# Fitting a nanobody to a GntR family regulator

The surface covered by the nanobody lay across two helical stretches and the neighbouring loops of a GntR family transcriptional regulator from Peptoniphilus. It presented a mixture of hydrophobic, polar and charged side chains.

Target sequence: MFNINLKSSVPIYKQIVDSIRDSIVKGMFLEGDKLPSVREMAKLLLVNESTVQRAYRELESMGVIKTIVGRGTFIEFDKSRELLEKENVKRKIASVFKEAIYHELSLEDIEEIYRNVEKEAESNATNK

Starting nanobody (VHH, 112 residues): EVQLVESGGGLVQAGGSLRLSCVASGITSRLNFVAWYRQPPGNERDWVATILNRLLTYADSVKGRFTVSRDNAKNTLYLQMNSLEPEDTATYYCWDISRDIWGQGTLVTVSS

A model of the two together, with the target as the first chain:
């Protein structure tokens, strides 16, 4: 766990977005859970309202929250939870692939690593 | 239904430490988006700290002395309170923000 990191290269609004998406992927937010208003969230996280507004707009554009006029803002993940989880994993892979390409690893090298991890996972699932 | 129960309050001398617990129970019990509040005797509830997943935010009055942590296996949120002062005397509450559920509170009394 960590505080909102004002010195991070990751913008504050993105830290909020990532925390909410990670919570959905991990099943810690449930369908129908309510988020505070922009003003309330800004107070709870000690950030400007404009920062929260930007985070909420990004989450709405991703289809992970929905604002219902007069009712509030809600988690909506029933149709895209698996896609969100997969998207997060893809982002991590892309970051590592940039380093692998810089160090001139071939696609064959990456495929071999994947297959070894795949075999290890199958062995662990049978609990030998 | 989710229920929240705070515990760990008591009498402690100034400079001492206490660890409060907030335990969630019920059919769907996940502590993810929670705040700690405190209500000093005869006063309004004051915000203490917020946790959203891995993001932590503290009120200036407790920063550096209080630490929030979570044990997902026990579905428990902790508030570690160090270097306690008489003005920390209050009933401490945890609040599940997304579900708008409050605990019953645990009393902390700090004597000088």
């Amino acid at each position: 766990m960590f505080n909102i990191n004002l010195k991070s290269s990751v913008p504050i609004y993105k830290q909020i977005v990532d925390s909410i998406r990670d919570s959905i992927v991990k099943g810690m937010f449930l369908e129908g859970d309510k988020l505070p208003s922009v003003r309330e969230m800004a107070k709870l996280l000690l950030v400007n309202e404009s920062t929260v507004q930007r985070a909420y707009r990004e989450l709405e554009s991703m289809g992970v929250i929905k604002t219902i006029v007069g009712r509030g803002t809600f988690i909506e993940f029933d149709k895209s939870r698996e896609l969100l989880e997969k998207e997060n994993v893809k982002r991590k892979i892309a970051s590592v692939f940039k380093e692998a390409i810089y160090h001139e690893l071939s696609l064959e090298d990456i495929e071999e690593i994947y297959r070894n991890v795949e075999k290890e996972a199958e062995s662990n699932a049978t609990n030998k | 239904e989710v229920q929240l129960v705070e515990s760990g309050g008591g009498l402690v001398q100034a400079g001492g430490s206490l660890r409060l617990s907030c335990v969630a129970s019920g059919i769907t019990s996940r502590l993810n988006f929670v705040a700690w509040y405190r209500q000093p005797p005869g006063n309004e509830r004051d915000w203490v700290a917020t946790i959203l997943n891995r993001l932590l935010t503290y009120a200036d009055s407790v920063k550096g002395r209080f630490t929030v942590s979570r044990d997902n296996a026990k579905n428990t949120l902790y508030l570690q309170m160090n270097s306690l002062e008489p003005e920390d005397t209050a009933t401490y509450y945890c609040w599940d923000i997304s579900r708008d559920i409050w605990g019953q509170g645990t009393l902390v009394t700090v004597s000088s």

The structures, and the effects inferred for each replacement, were computed rather than measured. Residues were numbered sequentially along each chain, without an antibody numbering scheme. Each variant was made from the working design, the best nanobody up to that point, and its replacements were kept only if it improved on that design.

## 1. Variant R30L+I97T

After R30L+I97T, the modelled interface was plausibly far less stable. Binder Arg30 in CDR1 had rested against target Met28, and Ile97 in CDR3 against target Pro36 and Leu44. The variant had no reliable placement on the target. Threonine may have been too polar for that hydrophobic pair, but its effect could not be separated from that of R30L.

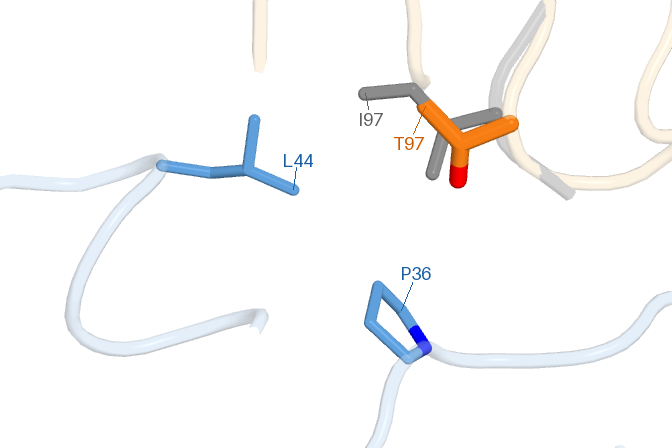
I97T overlaid on the earlier pose, with the old side chain gray, the new one orange, and target Pro36 and Leu44 blue. The close-ups each come from a single predicted structure, whose polar contacts are dashed; the description keeps to bonds found in a majority of the models.

## 2. Variant R30F+R99W

The R30F+R99W change seemed to hurt predicted binding. Binder Arg30 had touched target Met28, while Arg99 in CDR3 had formed a salt bridge with target Asp33. The nanobody now sat differently, and neither aromatic residue made a lasting contact. Tryptophan could not supply the positive charge, a possible part of the cost.

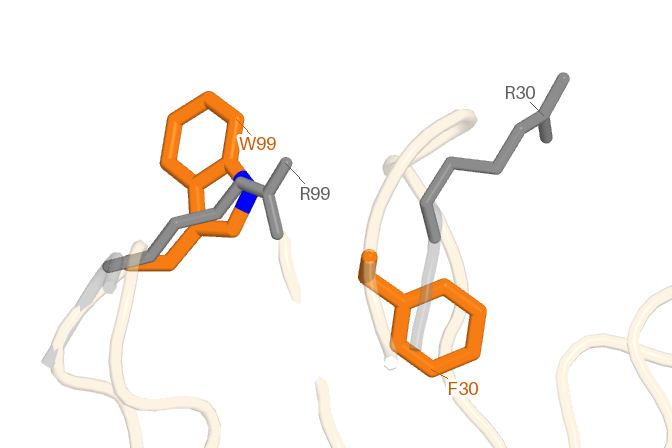
R30F and R99W, with the old binder overlaid on the new pose and no target residue near enough to draw.

## 3. Variant F33N+R54Y

Given F33N+R54Y, the variant was expected to bind far less well than the working design. Phe33 in CDR1 had lain against target Phe29, Pro36 and Met41, whereas Arg54 in CDR2 had no consistent partner. No dependable complex emerged. A small amide was probably a poor substitute for a ring among three nonpolar neighbours, although F33N was not tested alone.

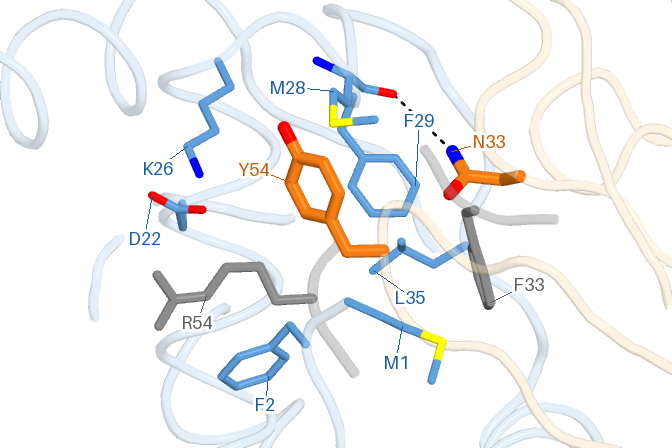
F33N and R54Y, shown with target residues including Asp22, Lys26, Met28 and Phe29.

## 4. Variant N32L+L56S

N32L+L56S was predicted to compromise affinity severely. Asn32 in CDR1 had hydrogen-bonded to target Ser23 and touched target Met28, and Leu56 in CDR2 had leaned on target Asn3. The new contacts were uncertain. A leucine side chain could not have kept the hydrogen bond, which may have contributed.

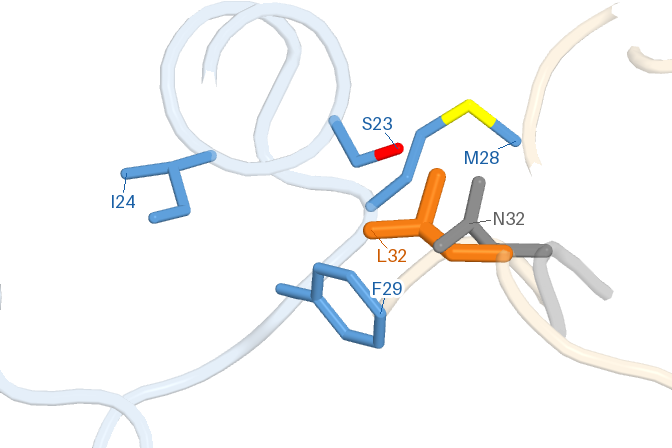
N32L overlaid on the earlier pose, beside target Ser23, Ile24, Met28 and Phe29.

## 5. Variant T50D+L56I

The computed interface after T50D+L56I appeared much less stable. Thr50 in CDR2 had nestled against target Leu44 and hydrogen-bonded to its backbone, while binder Leu56 had met target Asn3. The variant could not be positioned with confidence. Burying a charged aspartate beside leucine would be costly, though the branching of binder Ile56 may also have mattered.

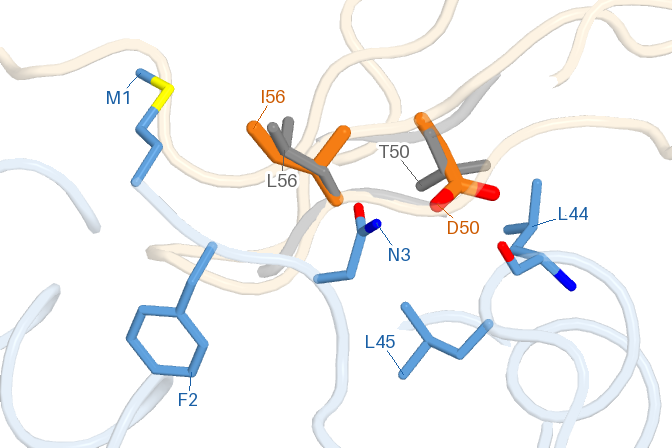
T50D and L56I overlaid on the earlier pose, near target Asn3, Leu44 and Leu45.

## 6. Variant L52M+Y58R

In the prediction, L52M+Y58R seemed to weaken binding. Leu52 in CDR2 had only grazed the target, whereas Met52 lay against target Ile20 and Phe29 and made a backbone hydrogen bond to target Ser19. Binder Arg58, like the tyrosine before it, merely brushed target Asn3 and Leu46, and binder Arg70 gained contact with target Met28. These contacts did not explain the decline.

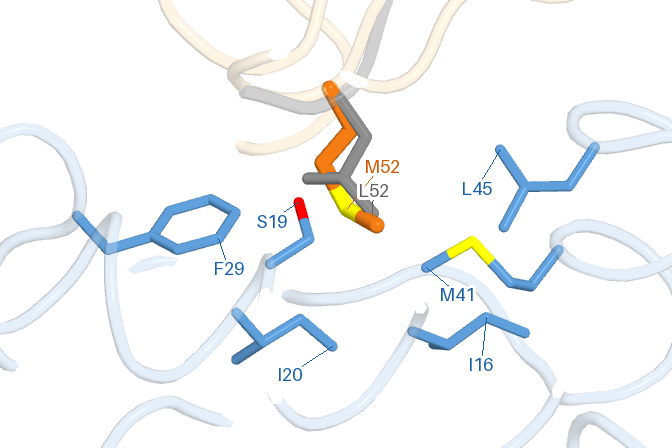
L52M among target Ile16, Ser19, Ile20, Phe29, Met41 and Leu45.

## 7. Variant L52V+S98Y

With L52V+S98Y, binding was expected to fall far short of the working design. Binder Leu52 had skimmed a largely hydrophobic patch. Ser98 in CDR3 had fitted against target Phe29 and Asp33, its backbone hydrogen-bonded to that of target Lys34. No convincing arrangement was found, so crowding by tyrosine and the shorter reach of valine both remained possible causes.

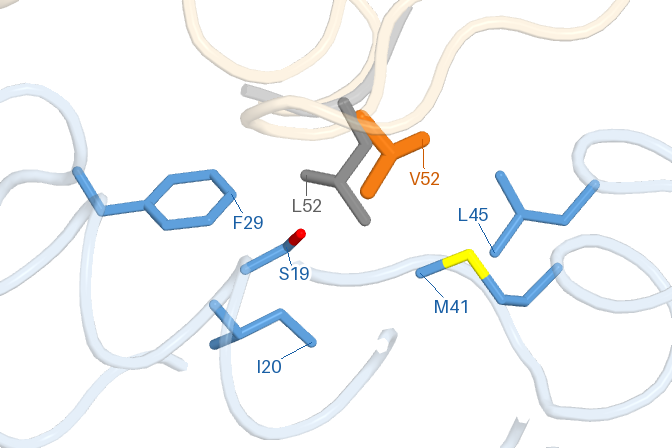
L52V overlaid on the earlier pose, among target Ser19, Ile20, Phe29, Met41 and Leu45.

## 8. Variant L52P+L55I

L52P+L55I sharply reduced predicted affinity. Binder Leu52 had made only light contacts, but Leu55, also in CDR2, had settled against target Ile4, Ile16 and Ser19. The variant's position was unresolved. Proline, with its constrained backbone, may have distorted the loop, and isoleucine may have fitted the leucine site poorly.

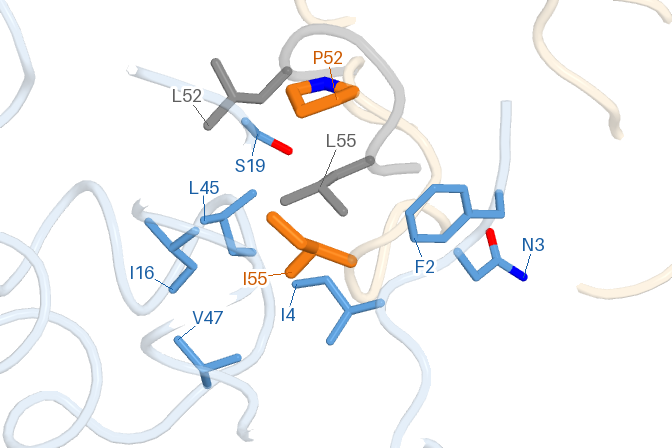
L52P and L55I overlaid on the earlier pose, near target Ile4, Ile16, Ser19 and Leu45.

## 9. Variant R54Y+L56T

After R54Y+L56T, the modelled interface was plausibly more stable. Binder Tyr54 lay against target Ser19, where arginine had lacked a steady partner, and binder Thr56 turned a simple contact with target Asn3 into a hydrogen bond. Binder Asn53 gained a hydrogen bond to target Ser23, binder Thr57 gained one to the backbone of target Leu44, and binder Arg70 reached target Met28.

The pair seemed to seat CDR2 better, and both replacements entered the working design. Because R54Y had also appeared in variant 3, F33N became the likelier cause of that loss.

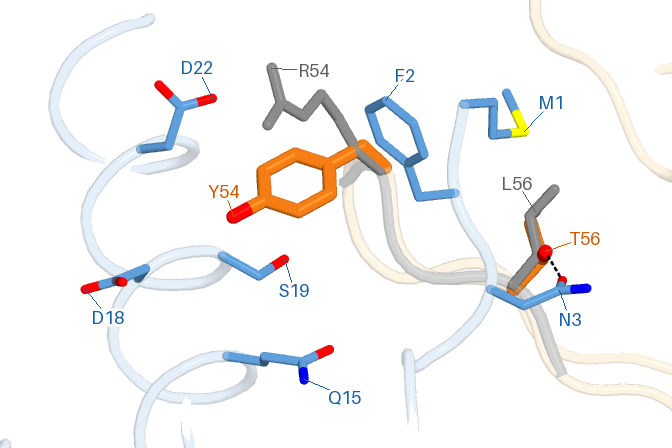
R54Y and L56T, shown with target residues including Asn3, Gln15, Ser19 and Asp22.

## 10. Variant Y54R+I97T

The Y54R+I97T change seemed to hurt predicted binding badly. Binder residue 54 lost its contact with target Ser19 and brought a positive charge near target Lys26. Binder Thr97 only grazed target Leu44, where isoleucine had engaged both it and Pro36. Binder Phe33 reached target Leu44, but binder Asn53 lost its bond to target Ser23. Repulsion and poorer packing could both have contributed.

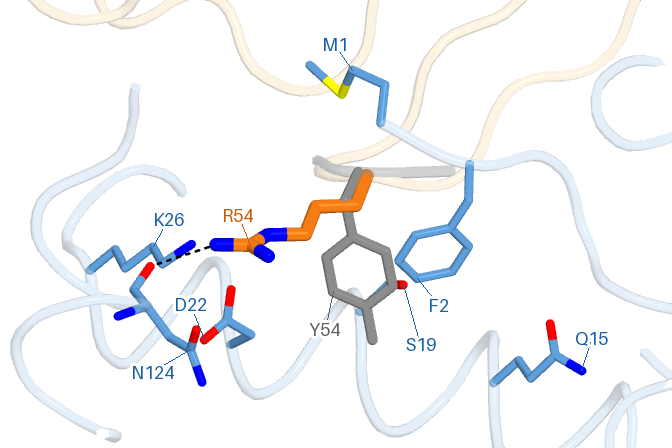
Y54R, shown with target residues including Ser19, Asp22 and Lys26.

## 11. Variant I97S+R99K

Given I97S+R99K, the variant was expected to bind less well than the working design. Binder Lys99 preserved the salt bridge to target Asp33, but binder Ser97 lost target Leu44 and scarcely reached target Lys34 and Pro36. Binder Phe33 and Trp95 gained contact with that leucine, while binder Ser29 parted from target Leu30. The missing hydrophobic side chain at position 97 was a plausible, unproven cause.

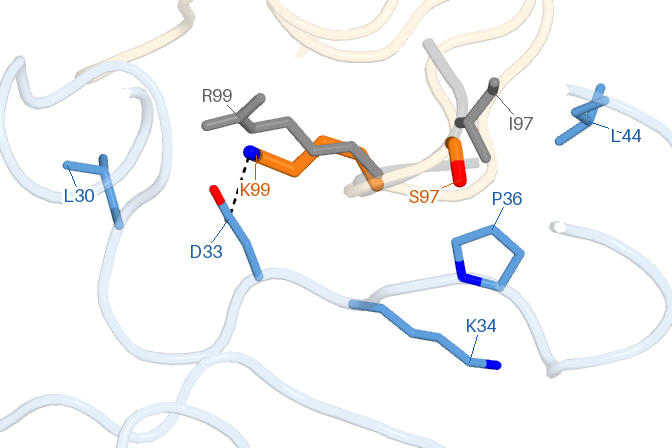
I97S and R99K beside target Leu30, Asp33, Lys34, Pro36 and Leu44.

## 12. Variant L52R+T56G

L52R+T56G greatly compromised computed affinity. In the working design, binder Leu52 now rested on target Ile20 and Phe29, with a backbone hydrogen bond to target Ser19, and binder Thr56 bonded to target Asn3. The variant gave no trustworthy complex. Arginine probably suited the nonpolar patch poorly, while glycine removed a hydroxyl and may have loosened CDR2.

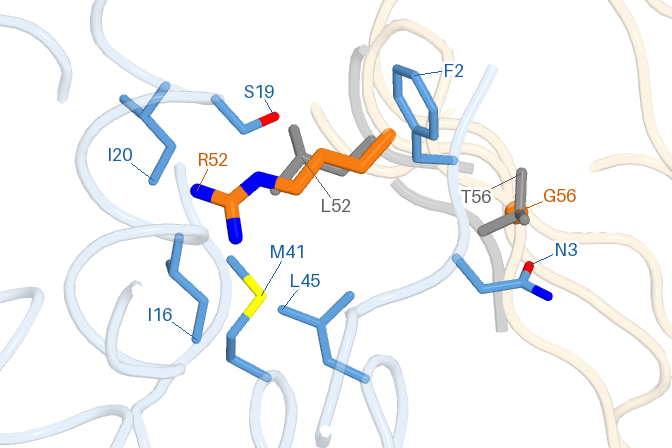
L52R and T56G overlaid on the earlier pose, near target Asn3, Ser19, Ile20 and Met41.

## 13. Variant A35Y+S98Q

The interface after A35Y+S98Q was predicted to be far less stable. Ala35 in CDR1 had just reached target Leu44, and binder Ser98 had adjoined target Asp33. The new contacts could not be established. Both replacements enlarged small residues, so lack of room was a reasonable inference, consistent with S98Y in variant 7.

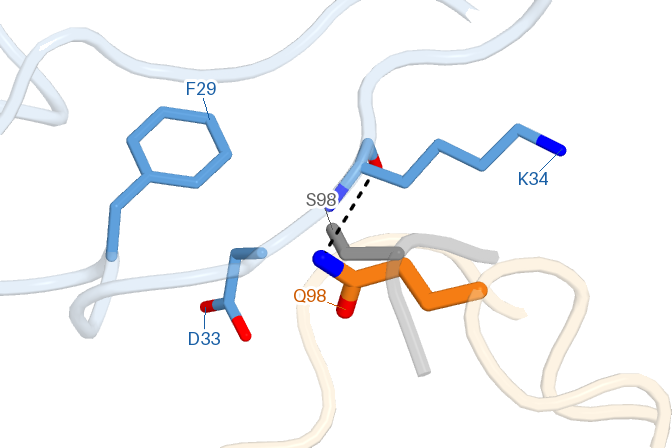
S98Q beside target Phe29, Asp33 and Lys34.

## 14. Variant Y54M+L55E

Y54M+L55E appeared to do considerable harm to modelled binding. Binder Tyr54 had covered target Ser19, and binder Leu55 had touched target Ile4, Gln15, Ile16 and Ser19. No clear binding arrangement remained. A carboxylate beside two isoleucines was probably unfavorable, and losing the aromatic ring may have added to the penalty.

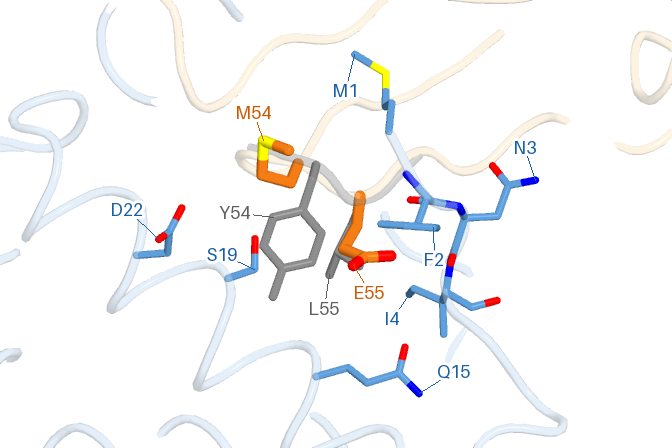
Y54M and L55E overlaid on the earlier pose, near target Ile4, Gln15, Ser19 and Asp22.

## 15. Variant S29G+R99H

With S29G+R99H, binding was expected to lag far behind the working design. Ser29 in CDR1 had touched target Leu30, and binder Arg99 had paired with target Asp33. The variant could not be placed reliably. Histidine, shorter and mostly uncharged, was unlikely to sustain the salt bridge, and glycine may have made CDR1 more mobile.

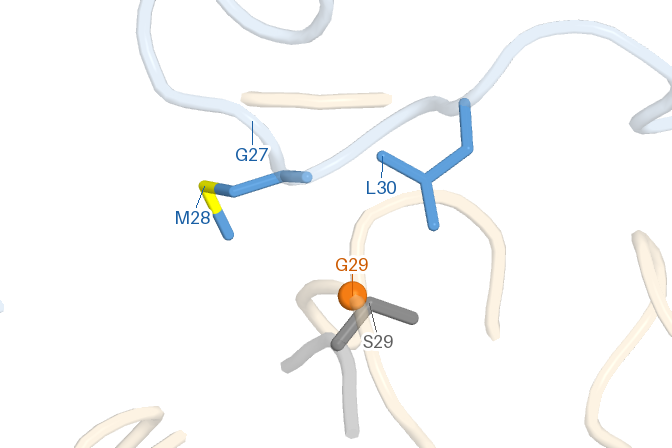
S29G overlaid on the earlier pose, beside target Gly27, Met28 and Leu30.

## 16. Variant R30H+I97V

R30H+I97V was predicted to boost affinity. Binder His30 kept the contact with target Met28, and binder Val97 kept those with target Pro36 and Leu44. Binder Phe33 and Trp95 also closed on that leucine, while binder Arg70 left target Met28.

Valine may have made room for its neighbours while retaining the nonpolar contacts that serine and threonine had lost, although its contribution was not isolated. Both replacements entered the working design.

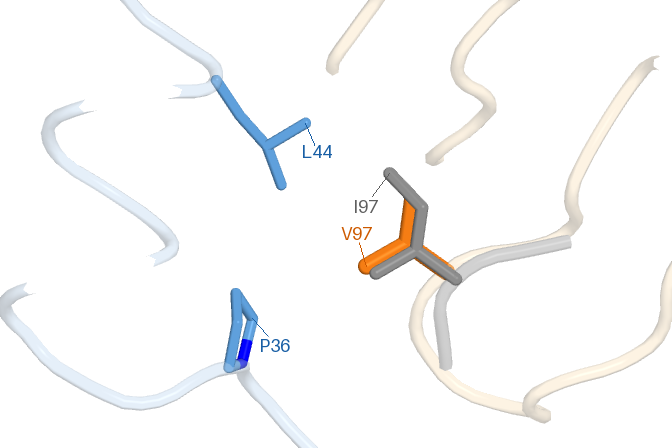
I97V beside target Pro36 and Leu44.

## 17. Variant N32Y+N53G

After N32Y+N53G, the modelled interface was plausibly less stable. Binder Tyr32 lay across target Ser23, Met28 and Phe29 but lacked asparagine's hydrogen bond to the serine. In CDR2, Gly53 only brushed target Ser19 and Ser23, where Asn53 had hydrogen-bonded to both and to target Asp22. Binder Leu52 gained contact with target Leu45, and binder Tyr54 lost contact with target Asp22. The added packing apparently did not repay the lost bonds.

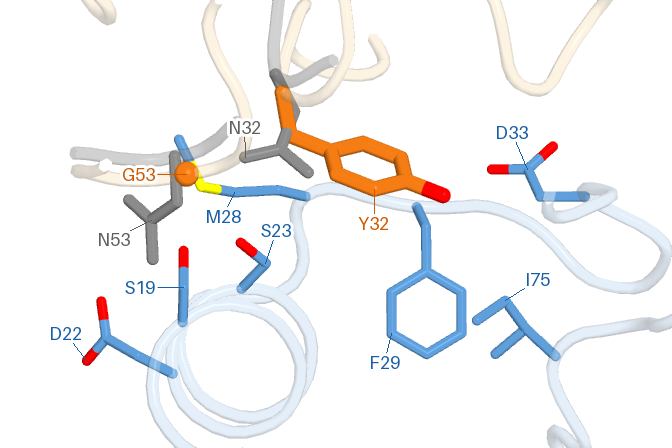
N32Y and N53G, shown with target residues including Ser19, Asp22, Ser23, Met28 and Phe29.

## The resulting design

The best design was variant 16, which carried R30H+R54Y+L56T+I97V and was predicted to bind far better than the starting nanobody, with a confidently modelled interface.

Final sequence: EVQLVESGGGLVQAGGSLRLSCVASGITSHLNFVAWYRQPPGNERDWVATILNYLTTYADSVKGRFTVSRDNAKNTLYLQMNSLEPEDTATYYCWDVSRDIWGQGTLVTVSS

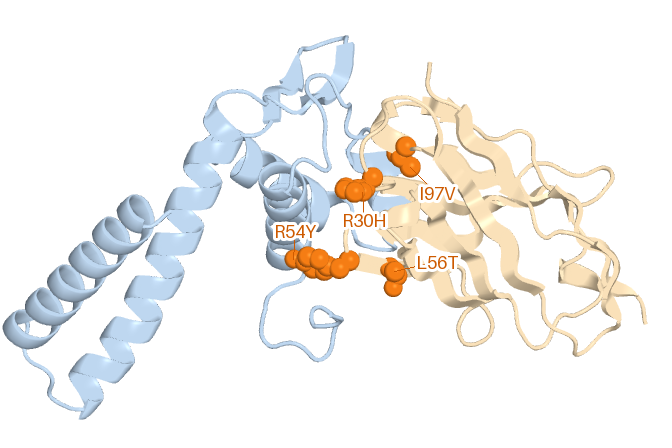
The whole final complex, with the target pale blue, the binder pale orange and the side chains that differ from the start as orange spheres.

## What the predictions favored

Because replacements came in pairs, preferences at single positions remained inferences. The predictions favored nonpolar cover for target Phe29, Pro36, Met41 and Leu44, supplied by binder Phe33 and Val97 with support from Trp95 and framework Trp47. They also favored leucine at binder positions 52 and 55, facing target Ile20 and Ile4 respectively.

Compact polar side chains supplied the hydrogen bonds: binder Asn32 and Asn53 to the target helix bearing Ser19, Asp22 and Ser23, and binder Thr50 and Thr57 to the backbone of target Leu44. Binder Tyr54 lay along the Ser19 helix and was favored together with Thr56, although the latter's bond to target Asn3 was not among the final contacts. Binder His30 covered target Met28, a small residue at binder position 98 suited the backbone pairing with target Lys34, and a positive charge at binder position 99 matched target Asp33.

On the binder, the predictions disfavored variants that put charge at positions 50, 52 or 55, polar residues at 33 or 97, or bulk at 35 or 98, as well as those that gave up the hydrogen-bonding amides at 32 and 53 or the positive charge at 99.